Q: The target is astakine from Pacifastacus leniusculus: GSCNSQEPDCGPSECCLQGWMRYSTRGCAPLGEAGSSCNVFTQAPVKGFYIGMCPCRAGLVCTRPSATCQLPSQDNTLDSYY

The starting minibinder is: GKKMIITIKSEDNKIKIILEKNGLVEEYLFVKENGKWKLIIVGPKDLKLDPEEEEIQVEFLLDIYEYARKNLGKDYRIELVEQ

Predicted structure:
């Protein structure tokens, strides 16, 4: 579907995403899964939508240097259970 | 996959941000006035921005600049590969 306002009408596993350049259209796109490329530059939506890339899904963070969605810094160690 | 290229060049009171994708180029020049960055020029394509669209783009570009300044340095070029 599309998101034609700053109030997103996307599913729970999607974000309202606009392309990188001016005059790009907006539409719903899937959140980043483990290993997906992600945007390390910006952490929050601009006026209710994201530019360029959706954020990682809940439970993942956009990590450097790979710029991919990963579990927070413990990759399945017991530290994440607390 | 297509590449998105972001080039930033900065000095004490000026930043130039260049966005390039699929042969399209947008250039933004900001000048620091009274502690705030103000967009001065958009080109060389001389694209007209409506106020809302300009505000959105400016906020986005300045977020990228702040990230780069804190983590990468003053001048850099970032290549992003679309999925």
């Amino acid at each position: 579907g599309s998101c034609n306002s700053q109030e997103p009408d996307c599913g729970p596993s999607e974000c309202c995403l606009q392309g990188w350049m001016r005059y790009s259209t907006r539409g719903c796109a899937p959140l980043g899964e483990a290993g997906s490329s992600c945007n390390v530059f910006t952490q929050a939506p601009v006026k209710g939508f994201y530019i360029g890339m959706c954020p990682c899904r809940a439970g993942l963070v956009c990590t450097r240097p790979s710029a991919t969605c990963q579990l927070p810094s413990q990759d399945n160690t017991l530290d994440s259970y607390y | 996959g297509k590449k998105m290229i972001i080039t930033i060049k900065s000095e004490d009171n000026k930043i130039k941000i260049i966005l390039e994708k699929n042969g399209l180029v947008e250039e933004y020049l900001f000048v620091k006035e009274n502690g705030k960055w103000k967009l001065i020029i958009v080109g060389p394509k001389d694209l007209k921005l409506d106020p809302e669209e300009e505000e959105i783009q400016v906020e986005f570009l300045l977020d990228i600049y702040e990230y780069a300044r804190k983590n990468l340095g003053k001048d850099y070029r970032i290549e992003l590969v679309e999925q």

What is the site like?

A: It is mostly loops, offering the target's hydrophobic Trp20, Met21, Phe41, Val46, Ile51 and Met53 alongside its positively charged Arg22, Lys47 and Arg64. All structures and binding outcomes here are computed, and none is confirmed by measurement.

Q: Will the target be bound less tightly after the binder changes Lys21→Leu and Asp63→Arg?

A: No, more tightly, by prediction, so both carry forward. The starting design has no reliable placement on the target. Now Leu21, on the binder's second strand, rests against target Met21, while Arg63, on its helix, hydrogen-bonds to target Thr42 and the backbone of Ala44 and Pro45. Either the hydrophobic pairing or arginine's long reach could be responsible.

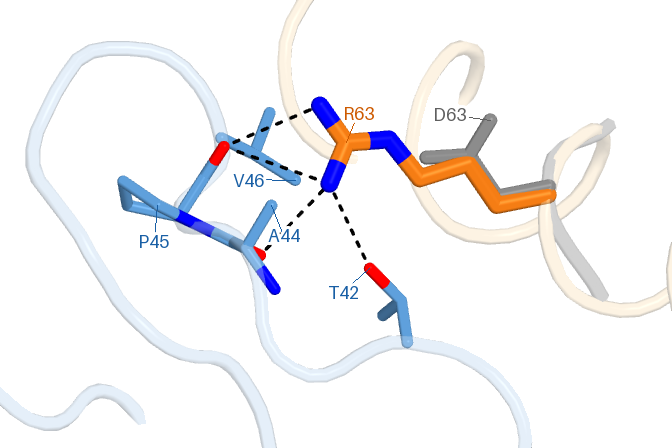
Binder Asp63→Arg, with the old side chain gray, the new one orange, and target Thr42, Ala44, Pro45 and Val46 blue. Dashes in these pictures mark polar contacts in a single prediction; only those that persist from model to model count as bonds in the text.

Q: Does the mutant with Phe60→Tyr and Arg63→Asp still hold on as well as before?

A: Yes, about as well in the model, and neither change is kept. Either ring at helix position 60 meets target Trp20 and Ile51. Asp63 gives up arginine's hydrogen bonds, so they may be dispensable, or offset by new bonds elsewhere.

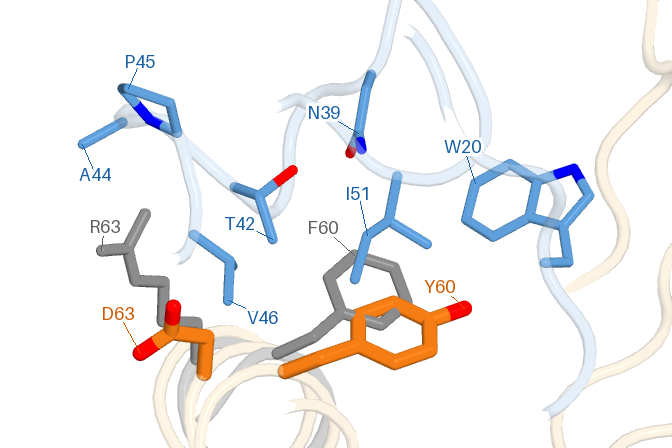
Binder Phe60→Tyr and Arg63→Asp, with target Trp20, Thr42 and Ile51.

Q: Would you expect Glu82→Ser and Gln83→Ser to loosen the hold?

A: No, the predicted hold is essentially unchanged, and the best design so far stands. These terminal binder residues make little contact to begin with. Ser82 only grazes target Ser37 and Met53, and Ser83 finds no lasting partner.

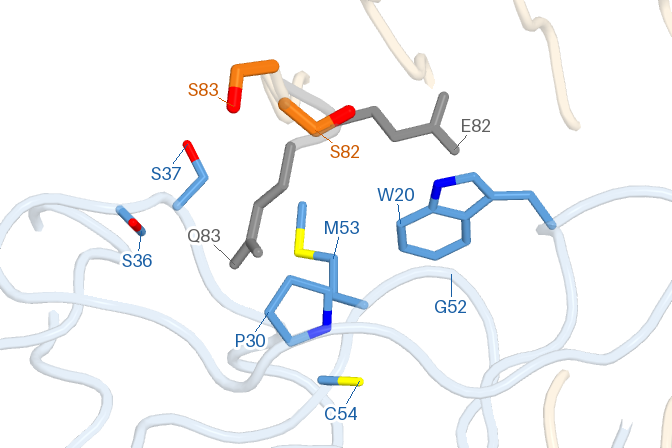
Binder Glu82→Ser and Gln83→Ser, with target Trp20, Ser37 and Met53.

Q: Is Lys45→Glu with Glu59→Tyr neutral for binding?

A: No, it is predicted to be detrimental, and is dropped. Glu45, in a binder loop, gains a salt bridge to target Arg22, and helix residue Tyr59 touches target Val46 as glutamate did. However, the helix loses other contacts, including Glu53's salt bridge to target Arg26. Those losses may outweigh the new charge pair.

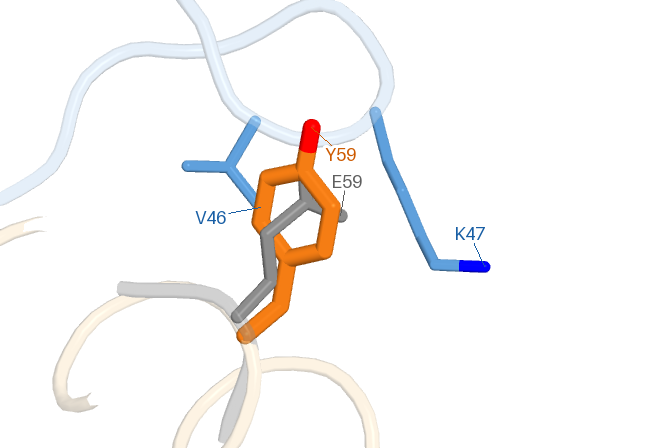
Binder Glu59→Tyr, with target Val46 and Lys47.

Q: Does Gln57→Tyr with Phe60→Val improve binding, or is it a liability?

A: It improves predicted binding, giving a new best design so far. On the helix, Gln57 hydrogen-bonds to the backbone of target Trp20. Tyr57 instead bonds to target Gln18 and the backbone of Gly19 and Met21, and nestles among Trp20, Met21, Arg22 and Ile51. Binder Val60 retains target Trp20 and Ile51 and adds Val46. The smaller valine may make room for tyrosine, but their contributions are not separated.

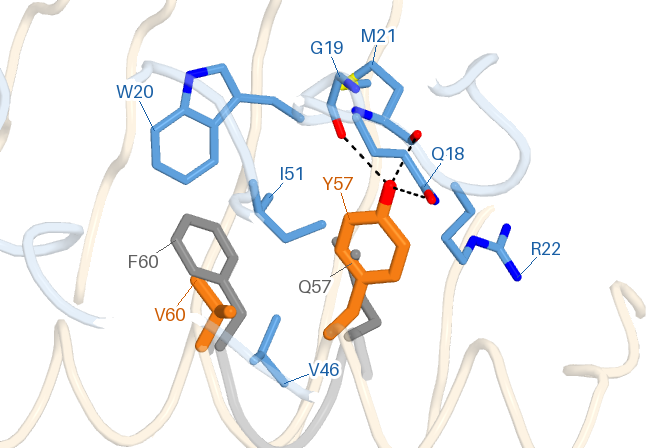
Binder Gln57→Tyr and Phe60→Val, with target Gln18, Trp20, Met21, Val46 and Ile51.

Q: Assume Met4→Leu and Tyr57→Ile are introduced. Is binding predicted to drop?

A: No, it is predicted to stay roughly level, and the pair is set aside. Leu4, on the first strand, meets target Trp20 as methionine does. Ile57 lacks tyrosine's hydrogen bonds but still lies against target Trp20, Arg22 and Ile51, suggesting that nonpolar contact does much of the work here.

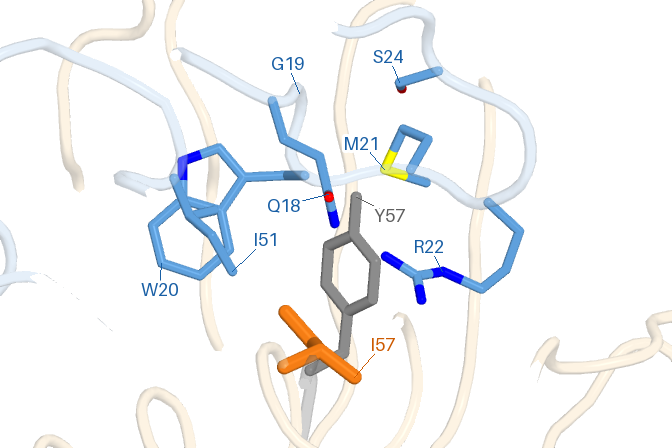
Binder Tyr57→Ile, with target Gln18, Trp20, Arg22 and Ile51.

Q: Will the target be bound less tightly after Met4→Pro, Leu49→Pro and Arg63→Phe?

A: Yes, far less tightly, by prediction, so all are discarded. Beforehand, binder Met4 touches target Trp20, loop residue Leu49 touches target Arg22, and Arg63 bonds to the target's backbone. The mutant has no dependable bound structure. Proline could disrupt the strand or loop, and phenylalanine cannot replace arginine's hydrogen bonds, but no single change can be blamed.

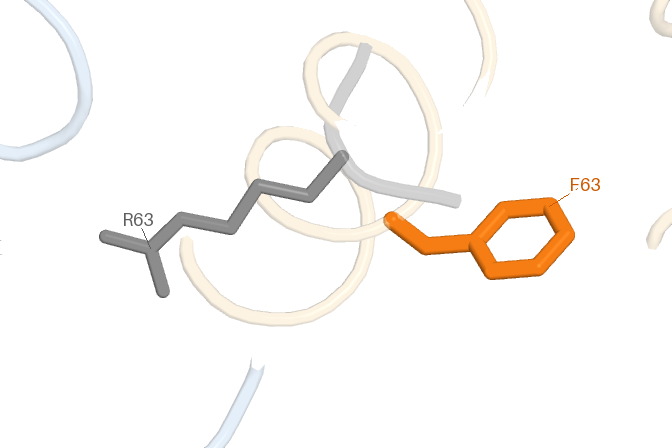
Binder Arg63→Phe, with the old binder laid onto the new pose and no target residue near enough to draw.

Q: Does the mutant with Glu26→Ser and Leu47→Tyr hold on as well as the best design so far?

A: No, it is modelled to hold far less well, and is rejected. Glu26, on the third strand, contacts target Met21 and secures target Arg22 through a salt bridge and a hydrogen bond to its backbone. Short, uncharged serine hardly reaches either. The binder's loop residue Tyr47 leans on target Arg22, which leucine only brushed, while binder Val42 and Leu49 lose it. Disruption around that arginine plausibly contributes.

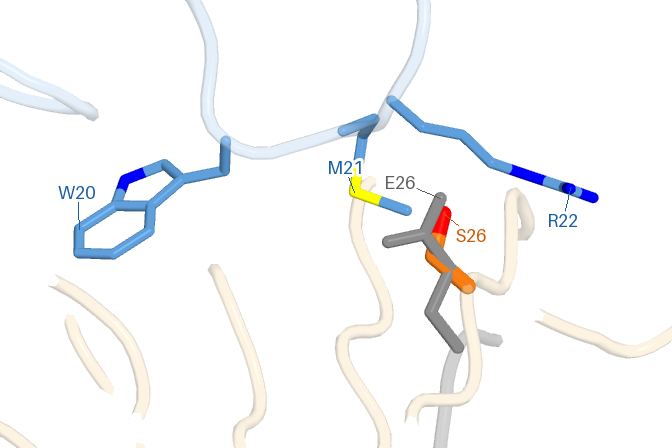
Binder Glu26→Ser, with target Trp20, Met21 and Arg22.

Q: Would you expect Gly43→Trp and Leu72→Asp to loosen the hold?

A: Yes, the computed hold loosens, and neither stays. Both sit in binder loops. Position 43 only skims target Arg22 before and after, and position 72 loses a faint contact with target Arg64. These contacts explain little; replacing a flexible glycine may strain its loop.

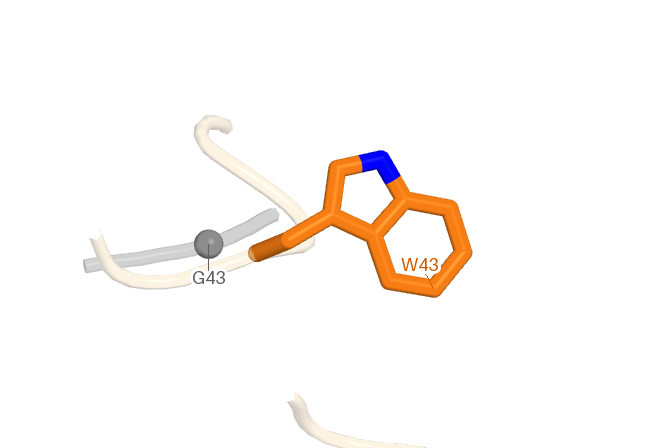
Binder Gly43→Trp, with no target residue near enough to draw.

Q: Is Leu21→Tyr with Asn71→Tyr neutral for binding?

A: Yes, about neutral in the prediction, so the best design so far remains. Tyr21 keeps target Met21 and adds Trp20, while loop residue Tyr71 settles against target Arg64, which asparagine scarcely reached. Binder Glu55 loses its salt bridge to target Lys47, perhaps cancelling the gains.

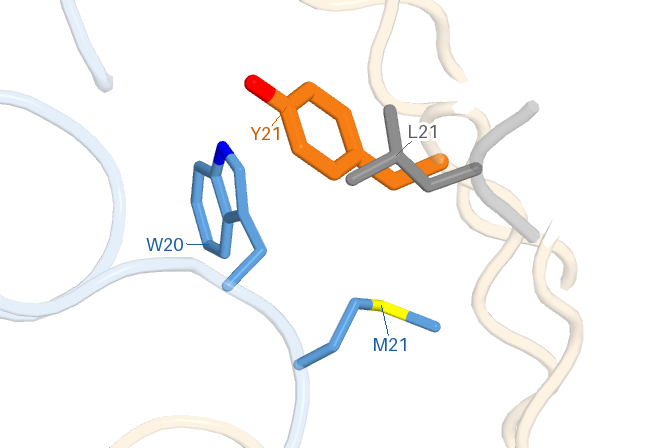
Binder Leu21→Tyr, with target Trp20 and Met21.

Q: Does Tyr57→Ile with Val60→Tyr improve binding, or is it a liability?

A: Neither; it is predicted to be about neutral and is not adopted. Ile57 keeps target Trp20 and Ile51 but loses the hydrogen bonds, while Tyr60 extends to target Thr42 and Tyr50. The helix seems to accept a ring at either position beside a smaller hydrophobic residue.

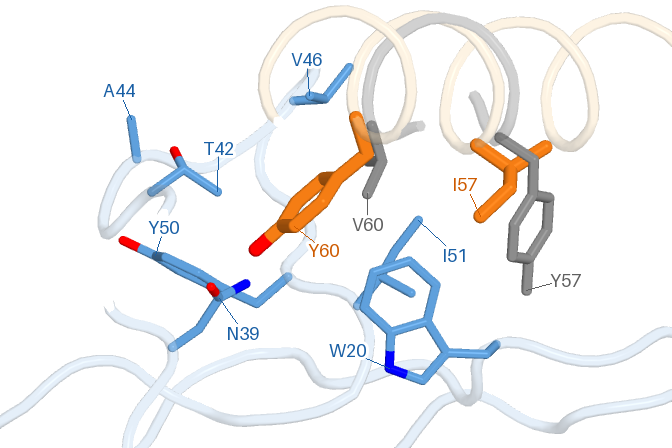
Binder Tyr57→Ile and Val60→Tyr, with target Trp20, Thr42, Val46, Tyr50 and Ile51.

Q: Assume Leu24→Phe and Ile78→Val are introduced. Is binding predicted to drop?

A: No, it is predicted to rise, and both carry forward. Their own contacts hardly explain why: third-strand position 24 loses its slight touch on target Met21, and fifth-strand position 78 meets target Phe41 either way. Binder Ile6 and Ile8 now also reach that ring, so the sheet may sit better, although binder Glu26 retains only its salt bridge.

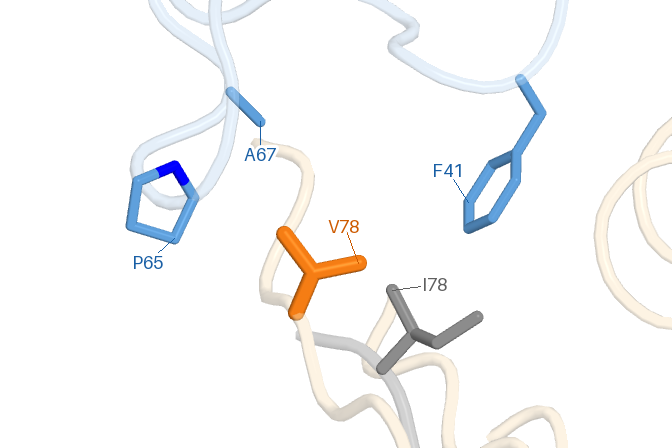
Binder Ile78→Val, with target Phe41, Pro65 and Ala67.

Q: Will the target be bound less tightly after Met4→Leu and Glu26→Asp?

A: No, about equally tightly in the model, leaving the best design so far in place. Leu4 preserves the contact with target Trp20. Asp26, shorter but still negative, keeps the salt bridge to target Arg22 and adds a bond to its backbone, while binder Ile6 and Ile8 slip off target Phe41.

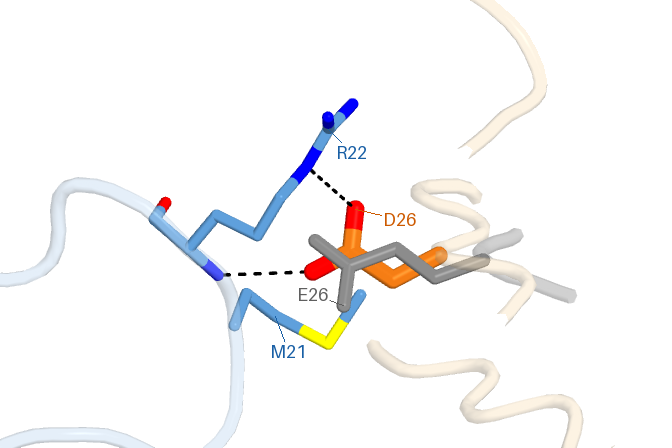
Binder Glu26→Asp, with target Met21 and Arg22 and the old binder laid onto the new pose.

Q: Does the mutant with Met4→Leu, Glu26→Asp and Glu82→Val still hold on as well?

A: Yes, and even better, by prediction; all three are kept. Since the first two together are about neutral, the gain points to Val82 in this combination. On the fifth strand, it gives up glutamate's hydrogen bond to the backbone of target Trp20, but keeps touching Trp20 and Gly52 and adds Met53, a patch that probably suits a nonpolar side chain. Binder Gln83 now pairs backbone to backbone with target Trp20. Leu4 still meets that tryptophan, whereas Asp26 has no stable target contact.

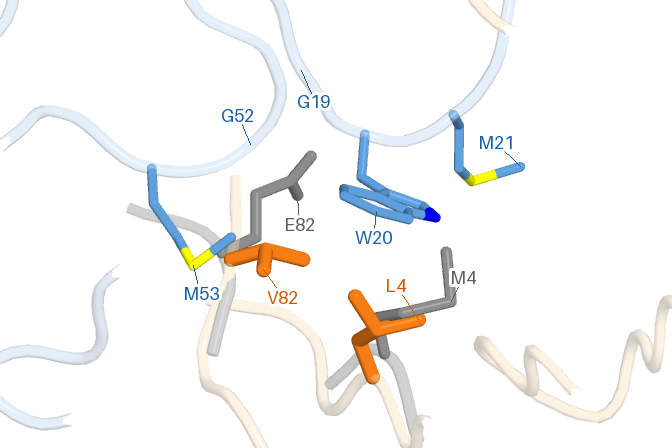
Binder Glu82→Val and Met4→Leu, with target Trp20, Gly52 and Met53.

Q: Which design is best overall?

A: That mutant, with a confidently modelled interface and far better predicted binding than the start: GKKLIITIKSEDNKIKIILELNGFVDEYLFVKENGKWKLIIVGPKDLKLDPEEEEIYVEVLLRIYEYARKNLGKDYRVELVVQ

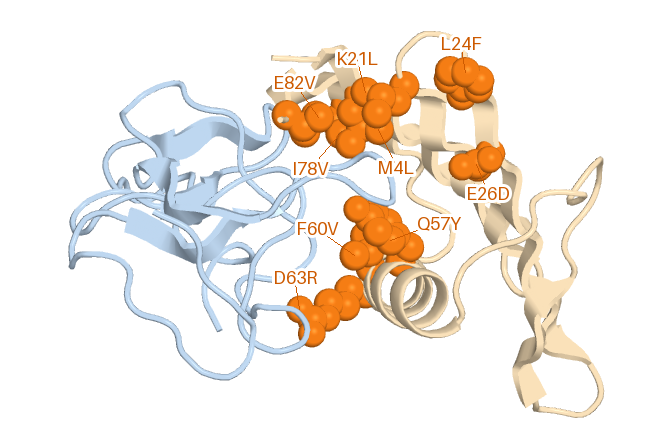
The final complex, with the target pale blue, the binder pale orange and side chains that differ from the start as orange spheres.

Q: What does this target want from a binder?

A: The predictions favor hydrophobic cover for target Trp20 and its neighbours, supplied by binder Leu4, Leu21, Tyr57, Val60 and Val82. Tyr57 adds hydrogen bonds, though isoleucine is tolerated in the combinations tried. Target Phe41 takes similar cover from binder Ile6, Ile8, Ile64, Tyr67 and Tyr76. Around these patches, binder Glu55 pairs with target Lys47, and binder Arg63 and Gln83 bond to the target's backbone.

The predictions disfavor the mutants carrying prolines at binder positions 4 and 49 with Phe63, Ser26 with Tyr47, Trp43 with Asp72, or Glu45 with Tyr59. Those warnings apply to combinations: the best design itself does without the salt bridge from position 26, and an added ring or charge pair does not guarantee a predicted gain.